Scientist: This site mixes greasy leucines with charged side chains, mostly on helices. How does a binder cover the one kind while satisfying the other? The target is a sigma-70 family RNA polymerase sigma factor from Simiduia, possibly just one domain, and the binder is a nanobody, numbered sequentially.

Target: MKSNQDHAEQLWQQYASGIVRTLASYELDSQLREDLAQEIFCAIAQSVERILAAENPRAYVFRIAHNVAVDHVARQVRDKAETHEPGQLAQLQEQSSDAGSDCPAEQVHKNQQQAALARAVQQLAAPYRQVILLLLEDLSANEIADVLQVSAGAVRVRINRAKTELRSVLQDGRQ

Starting binder: QVQLVESGGGLVQPGRSLRLSCAASGYSLGYLTMAWYRQAPGKQRELVASILGHFLEEYADSVKGRFTISRDNGKNTVYLQMNSLKPEDTAVYYCNVKGSSYWGQGTQVTVSS

Here is the predicted structure of the unmutated complex.
Amino acid sequence: MKSNQDHAEQLWQQYASGIVRTLASYELDSQLREDLAQEIFCAIAQSVERILAAENPRAYVFRIAHNVAVDHVARQVRDKAETHEPGQLAQLQEQSSDAGSDCPAEQVHKNQQQAALARAVQQLAAPYRQVILLLLEDLSANEIADVLQVSAGAVRVRINRAKTELRSVLQDGRQ
Amino acid sequence: QVQLVESGGGLVQPGRSLRLSCAASGYSLGYLTMAWYRQAPGKQRELVASILGHFLEEYADSVKGRFTISRDNGKNTVYLQMNSLKPEDTAVYYCNVKGSSYWGQGTQVTVSS
């Protein structure tokens, strides 16, 4: 039987890229996102048995990430007295563009598409950005409802609104 | 080298259905926007449908309600379900990363009595 440390490392290897990409909906500073990712790894490591026993281990992992990130945001609000910059997602672009292709022409085209998506996502209001980032990680509406701990009906409404806004931004804002 | 291979075309009667497949090799489709295009004889290639991730679909007006684009990232494959086919749907169908100038052979769809 593998140790809990071995399973925690396997879970992190499987989910880390997706988790890190969703952190842009909670924290704009890249160094704080790295600290947040380390906190999430520790939380996953402490929860290995519950994750492996869960009906949906993937949704459970993303829920851990969400809960840790929400606690982080709550700490930042107390510290900042509500002053903040508007959201920018330049780091999403950086993390996505290195996905293993060596062909320079194809990599340039993929980078352009990923940059356009990152810019569009940055224009969304935070609740819409949150669900779009989870959809981009291939989570279903039911999995997103579980992650965010809201009703499935409320999530479907939010997803539909987020899709409409994203479509509008992709078509109109980039012309 | 990335390859996109279209399949599933054929000759069908009006009102019937076909399902086209686009299998990718060489890299993961991920969240790239994938698209189906078609080119009828003597006409320019036109966008039929596109999909971002598994969730954000767009359709040409001429196919809305009849065609459905979908994606299976586990199989690294994009699909076009074509229902209620009409003779004007006759074309070579191509799958591509949206905006790319790289084109494969396509798959022929012929709808005739």

Colleague: Every structure and binding effect here is computed, not measured. Each mutant is built on the best design so far, the reference. Swaps are always in the binder, and the residues they touch are the target's.

Scientist: Take threonine 33 to isoleucine in CDR1, where the backbone hydrogen-bonds to Gln113. How does it rank?

Colleague: Above the reference in the predictions, so it is kept. Ile33 retains that bond and also packs against Gln113, probably helped by its larger nonpolar surface.

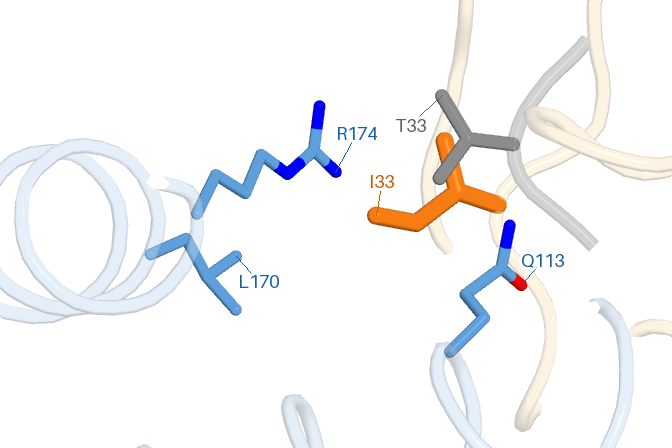
Threonine 33 to isoleucine near target Gln113 and Leu170, with the old side chain gray, the new orange and target residues blue. Here and below, any dashes link polar atoms that lie close in one sampled model; only those that persist from model to model count as bonds in the text.

Scientist: Tyr31 in CDR1 lies against Arg21, Leu117, Leu136 and Glu137, hydrogen-bonding to the last. Does tyrosine 31 to phenylalanine change the hold?

Colleague: Yes, the modelled hold weakens. The packing survives, so the lost hydroxyl bond is the likely cost.

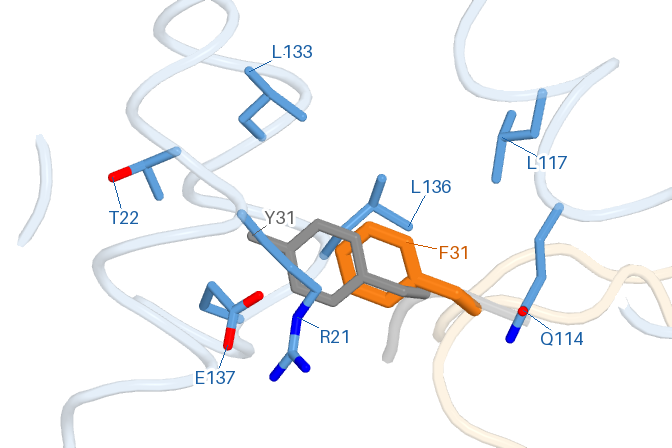
Tyrosine 31 to phenylalanine among target Arg21, Leu117, Leu136 and Glu137.

Scientist: Tyr102 in CDR3 rests on Glu106. What would you anticipate from tyrosine 102 to phenylalanine?

Colleague: Essentially no predicted change. Phe102 only grazes Glu106, suggesting that contact matters little.

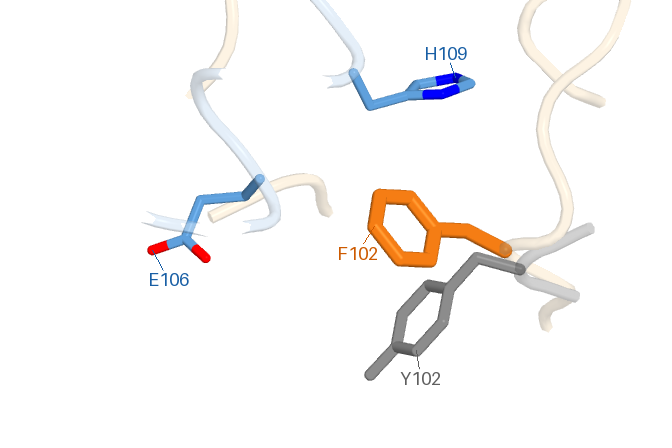
Tyrosine 102 to phenylalanine near target Glu106 and His109.

Scientist: Consider serine 28 to threonine and glycine 30 to arginine in CDR1, with histidine 54 to asparagine in CDR2. Ser28 has no steady partner, Gly30 brushes Leu136, and His54 brushes Asp138. Does this mutant bind more poorly?

Colleague: No, it is predicted to bind more strongly and becomes the reference. Arg30 forms a salt bridge with Asp138, despite nearing the target's Arg58, and the binder's framework Asn73 hydrogen-bonds to Asp138. Thr28 and Asn54 add no contacts. Charge pairing may help, but no swap can be credited alone.

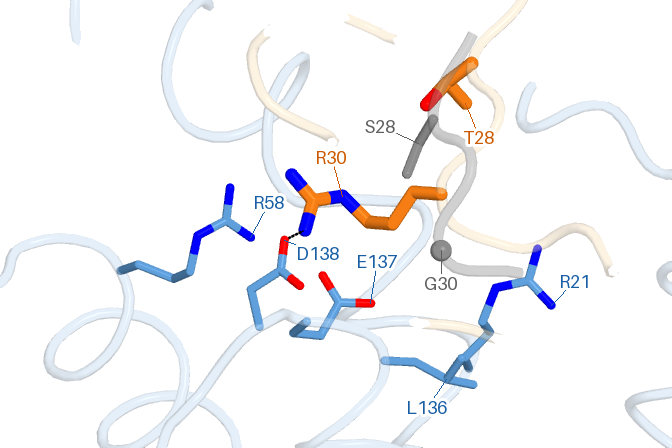
Glycine 30 to arginine and serine 28 to threonine, with target Arg21, Arg58 and Asp138.

Scientist: Where do arginine 30 to serine, asparagine 54 to aspartate and leucine 56 to asparagine rank together? Arg30 pairs with Asp138, Asn54 skims it, and Leu56 in CDR2 packs against Lys163, Leu166 and Arg167.

Colleague: Far below the reference, with no reliable predicted placement. Losing the salt bridge, putting an acid near Asp138 and removing nonpolar packing could all contribute.

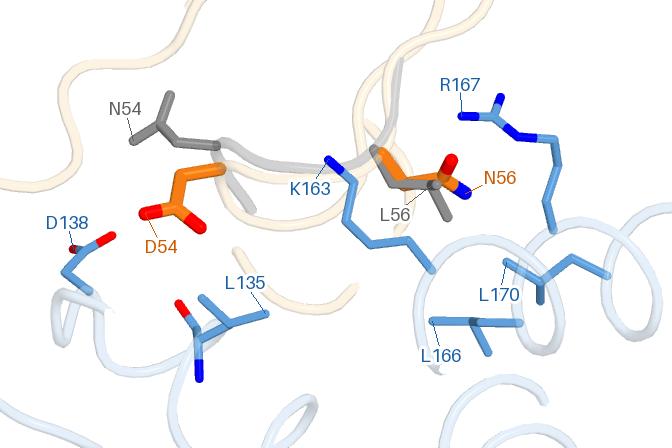
Leucine 56 to asparagine and asparagine 54 to aspartate, near target Asp138, Lys163, Leu166 and Arg167.

Scientist: Do tyrosine 31 to alanine, isoleucine 33 to glycine and glutamate 58 to aspartate alter the hold? Tyr31 meets Arg21 and Glu137, Ile33 meets Gln113 and Leu170, and Glu58 in CDR2 packs and pairs with Arg167.

Colleague: Yes, the computed hold is far weaker. The binder shifts, and although the Gln113 backbone bond and Arg167 salt bridge persist, all three positions lose their packing. Together they probably remove too much surface.

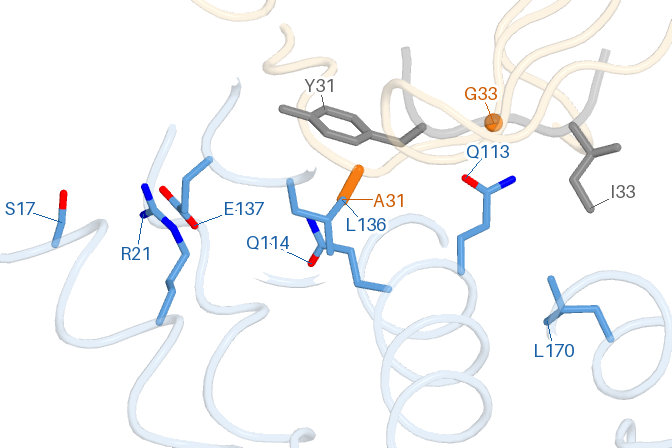
Tyrosine 31 to alanine and isoleucine 33 to glycine, near target Arg21, Gln113, Glu137 and Leu170.

Scientist: Phe55 in CDR2 nestles among Ile132, Leu135, Leu136 and Lys163, its backbone bonding to Lys163. What do you expect from phenylalanine 55 to methionine?

Colleague: A steep predicted decline, with no convincing docked arrangement. A flexible chain probably fills this hydrophobic patch less well than a broad, rigid ring.

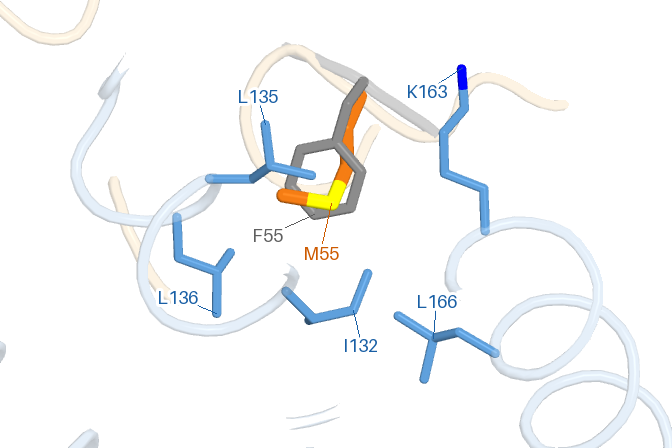
Phenylalanine 55 to methionine among target Ile132, Leu135, Leu136 and Lys163.

Scientist: Tyr31 leans on Arg21 and bonds to Glu137. Is it true that tyrosine 31 to asparagine binds more poorly?

Colleague: No, predicted binding is stronger, making this the reference. Asn31 only lightly touches Arg21, Gln113, Gln114, Leu117 and Leu136. But the binder's Phe55 now reaches Leu166, and its Lys98 gains a backbone bond to His109. Perhaps a smaller polar residue lets the other loops settle closer.

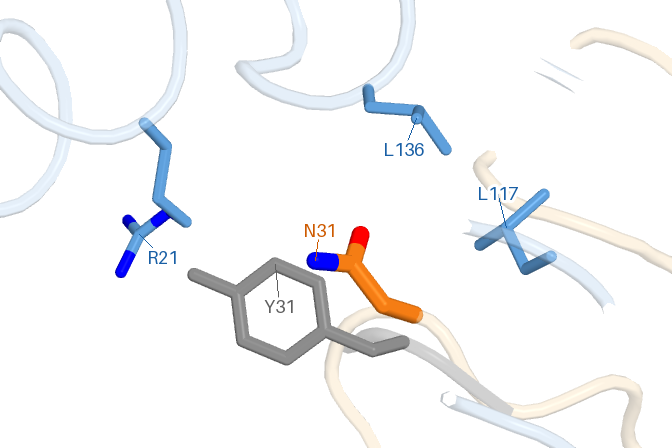
Tyrosine 31 to asparagine near target Arg21, Leu117 and Leu136.

Scientist: How would you rank leucine 32 to threonine, isoleucine 33 to leucine and leucine 52 to isoleucine together? In CDR1, Leu32 contacts Lys110 and Gln114, and Ile33 holds Gln113. In CDR2, Leu52 covers Leu117 and Leu136.

Colleague: Far below the reference, by prediction. The binder moves: Thr32 loses Lys110, Leu33 scarcely reaches Gln113, Ile52 loses Leu136, and CDR3 drops hydrogen bonds to His109 and Glu106. Side-chain shape seems important, though the blame can't be apportioned.

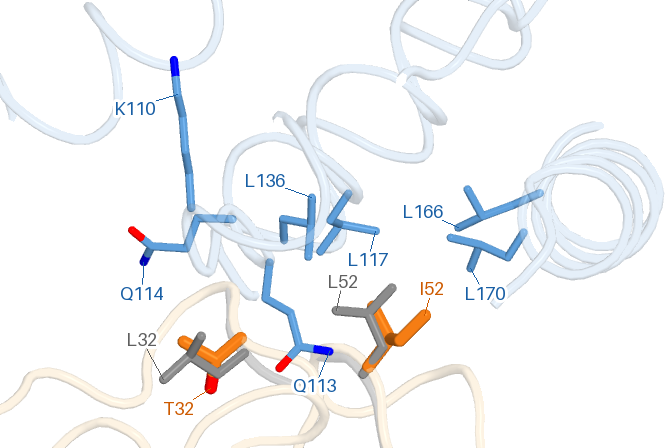
Leucine 52 to isoleucine and leucine 32 to threonine, near target Lys110, Gln114, Leu117 and Leu136.

Scientist: Does the grip change with leucine 32 to glutamate, phenylalanine 55 to leucine and serine 100 to threonine? Leu32 lies on Lys110 and Gln114, Phe55 fills its hydrophobic patch, and Ser100 in CDR3 bonds to Glu106 and His109.

Colleague: Yes, the predicted grip is far weaker, and the placement is uncertain. Disturbing all three loops at once may be too much.

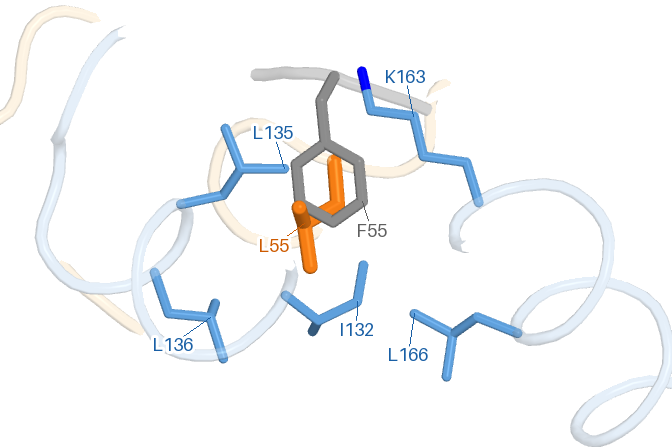
Phenylalanine 55 to leucine near target Ile132, Leu135, Leu136 and Leu166.

Scientist: What about asparagine 31 to phenylalanine, given Asn31's light touches around Arg21 and Leu136?

Colleague: A large predicted decline. Phe31 packs against both, but the binder's Phe55 loses Leu166. A ring here seems to crowd the fit, a cost that tyrosine's hydroxyl bond may partly repay.

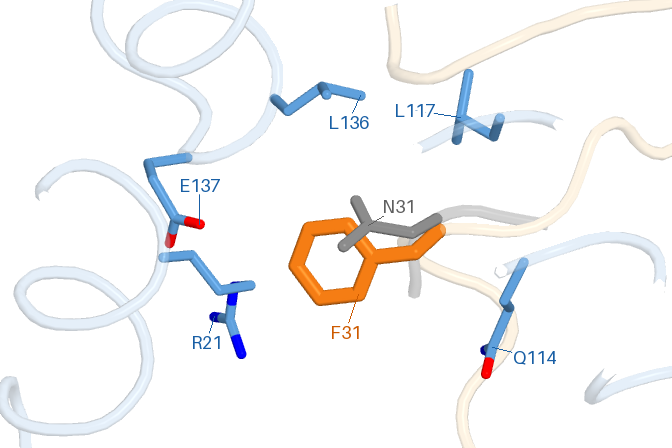
Asparagine 31 to phenylalanine near target Arg21, Leu136 and Glu137.

Scientist: Gly99 in CDR3 just brushes His109. Would glycine 99 to serine bind more poorly?

Colleague: No, computed binding is comparable, so the reference stands. Ser99 brushes His109 too, and the binder's Ser100 loses its backbone bond there, apparently at little cost.

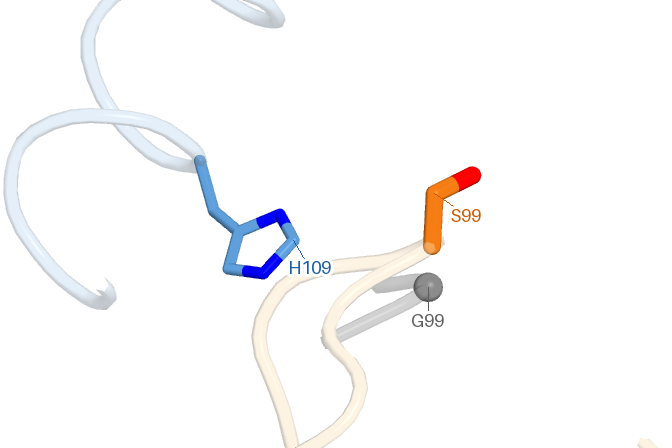
Glycine 99 to serine beside target His109.

Scientist: Glu57 in CDR2 hardly reaches Arg167. Where does glutamate 57 to tryptophan rank?

Colleague: Level with the reference in the predictions. Trp57 makes equally little contact, so it probably points away from the interface.

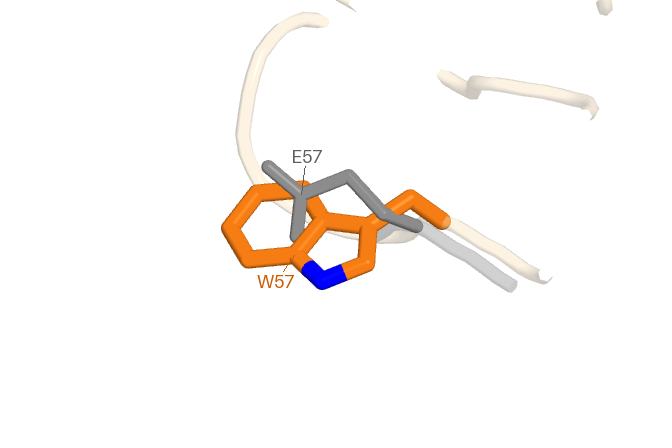
Glutamate 57 to tryptophan, with no target residue close enough to draw.

Scientist: Thr28 has no lasting contact. Does threonine 28 to glutamate affect the hold?

Colleague: Not really; the modelled hold is about the same. Glu28 merely grazes the target's Asp98, consistent with a peripheral position.

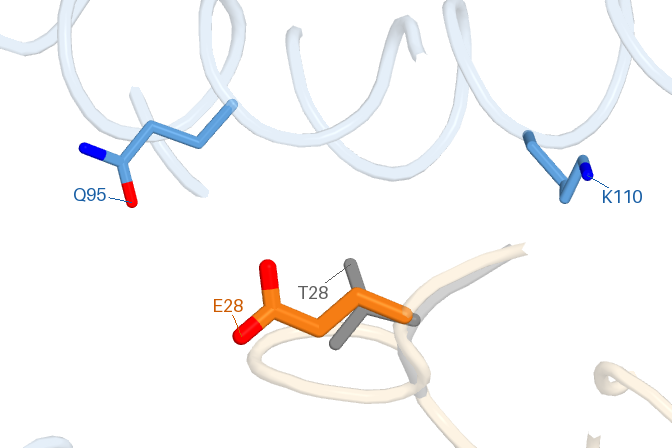
Threonine 28 to glutamate, with target Gln95 and Lys110.

Scientist: What would you anticipate from glycine 99 to proline, where glycine skims His109?

Colleague: A predicted decline. Pro99 gains a backbone bond to Gln113, but the binder's Ile33 loses its bond and packing there, and its Leu32 leaves Lys110. Proline's constrained backbone may reshape CDR3 at CDR1's expense.

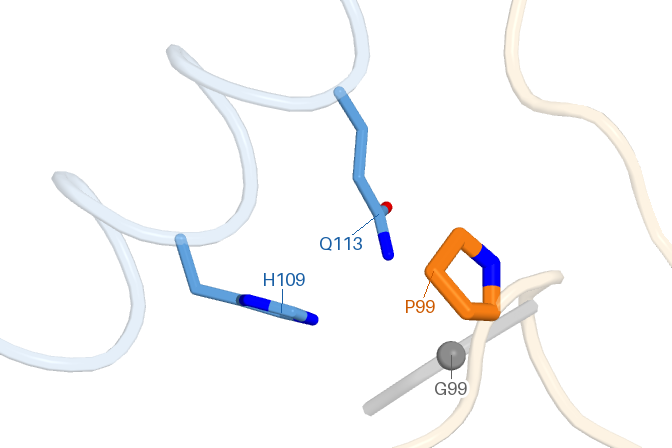
Glycine 99 to proline near target His109 and Gln113.

Scientist: Phe55 contacts Ile132, Leu135, Leu136, Lys163 and Leu166. Does phenylalanine 55 to leucine, on its own, bind more poorly?

Colleague: Yes, according to the prediction. Leu55 keeps the first three but loses Leu166 and Lys163, backbone bond included, and the binder's Glu58 loses its salt bridge with Arg167. Leucine seems too small to span the patch.

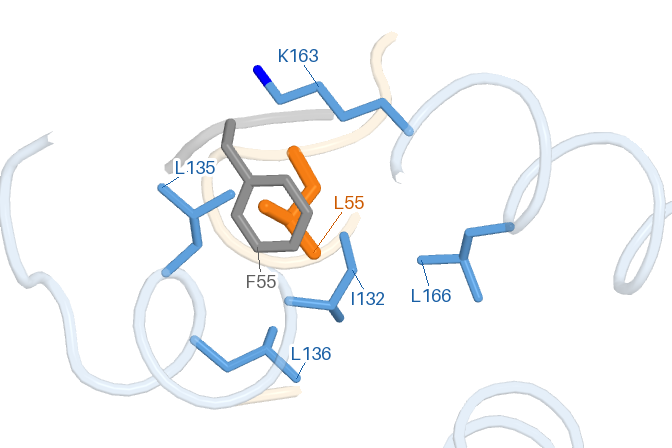
Phenylalanine 55 to leucine among target Ile132, Leu135, Leu136, Lys163 and Leu166.

Scientist: Leu56 sits against Lys163, Leu166 and Arg167. How does leucine 56 to lysine rank?

Colleague: Far below the reference, with no trustworthy modelled complex. It probably sacrifices nonpolar packing while placing a positive charge between two others.

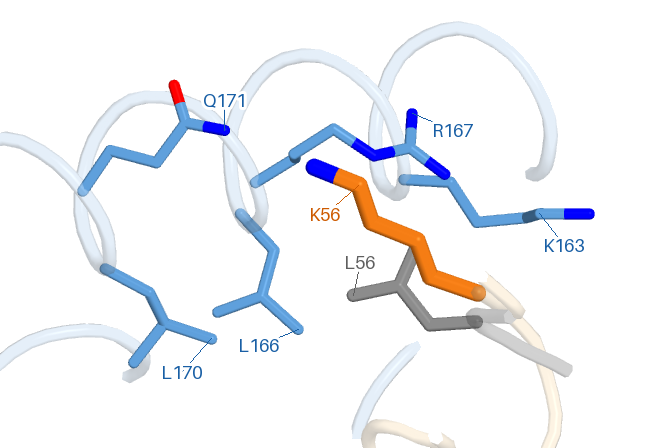
Leucine 56 to lysine near target Lys163, Leu166 and Arg167.

Scientist: Which design is best overall?

Colleague: The one carrying Thr28, Arg30, Asn31, Ile33 and Asn54. It is predicted to bind far better than the start, with moderate confidence in the interface.

Final binder: QVQLVESGGGLVQPGRSLRLSCAASGYTLRNLIMAWYRQAPGKQRELVASILGNFLEEYADSVKGRFTISRDNGKNTVYLQMNSLKPEDTAVYYCNVKGSSYWGQGTQVTVSS

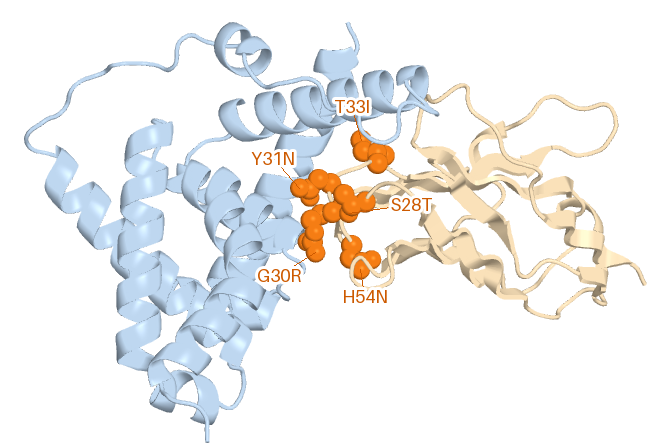
The final complex, with the target pale blue, the binder pale orange and side chains that differ from the start as orange spheres.

Scientist: So what does this target want?

Colleague: The predictions favor a nonpolar CDR2 core: the binder's Phe55 on the target's Ile132, Leu135, Leu136 and Leu166, flanked by binder leucines at 52 and 56. In CDR1 they favor isoleucine at 33 against the target's Gln113 and a small polar asparagine at 31.

Around that core, the binder's Arg30 now pairs with Glu137, its Glu58 pairs with Arg167, and its CDR3 hydrogen-bonds to Glu106, His109 and Gln113, though those contributions aren't isolated. Binder positions 28, 57 and 102 tolerate the swaps tried. The predictions argue against a ring at 31, leucine or methionine at 55, positive charge at 56 and proline at 99.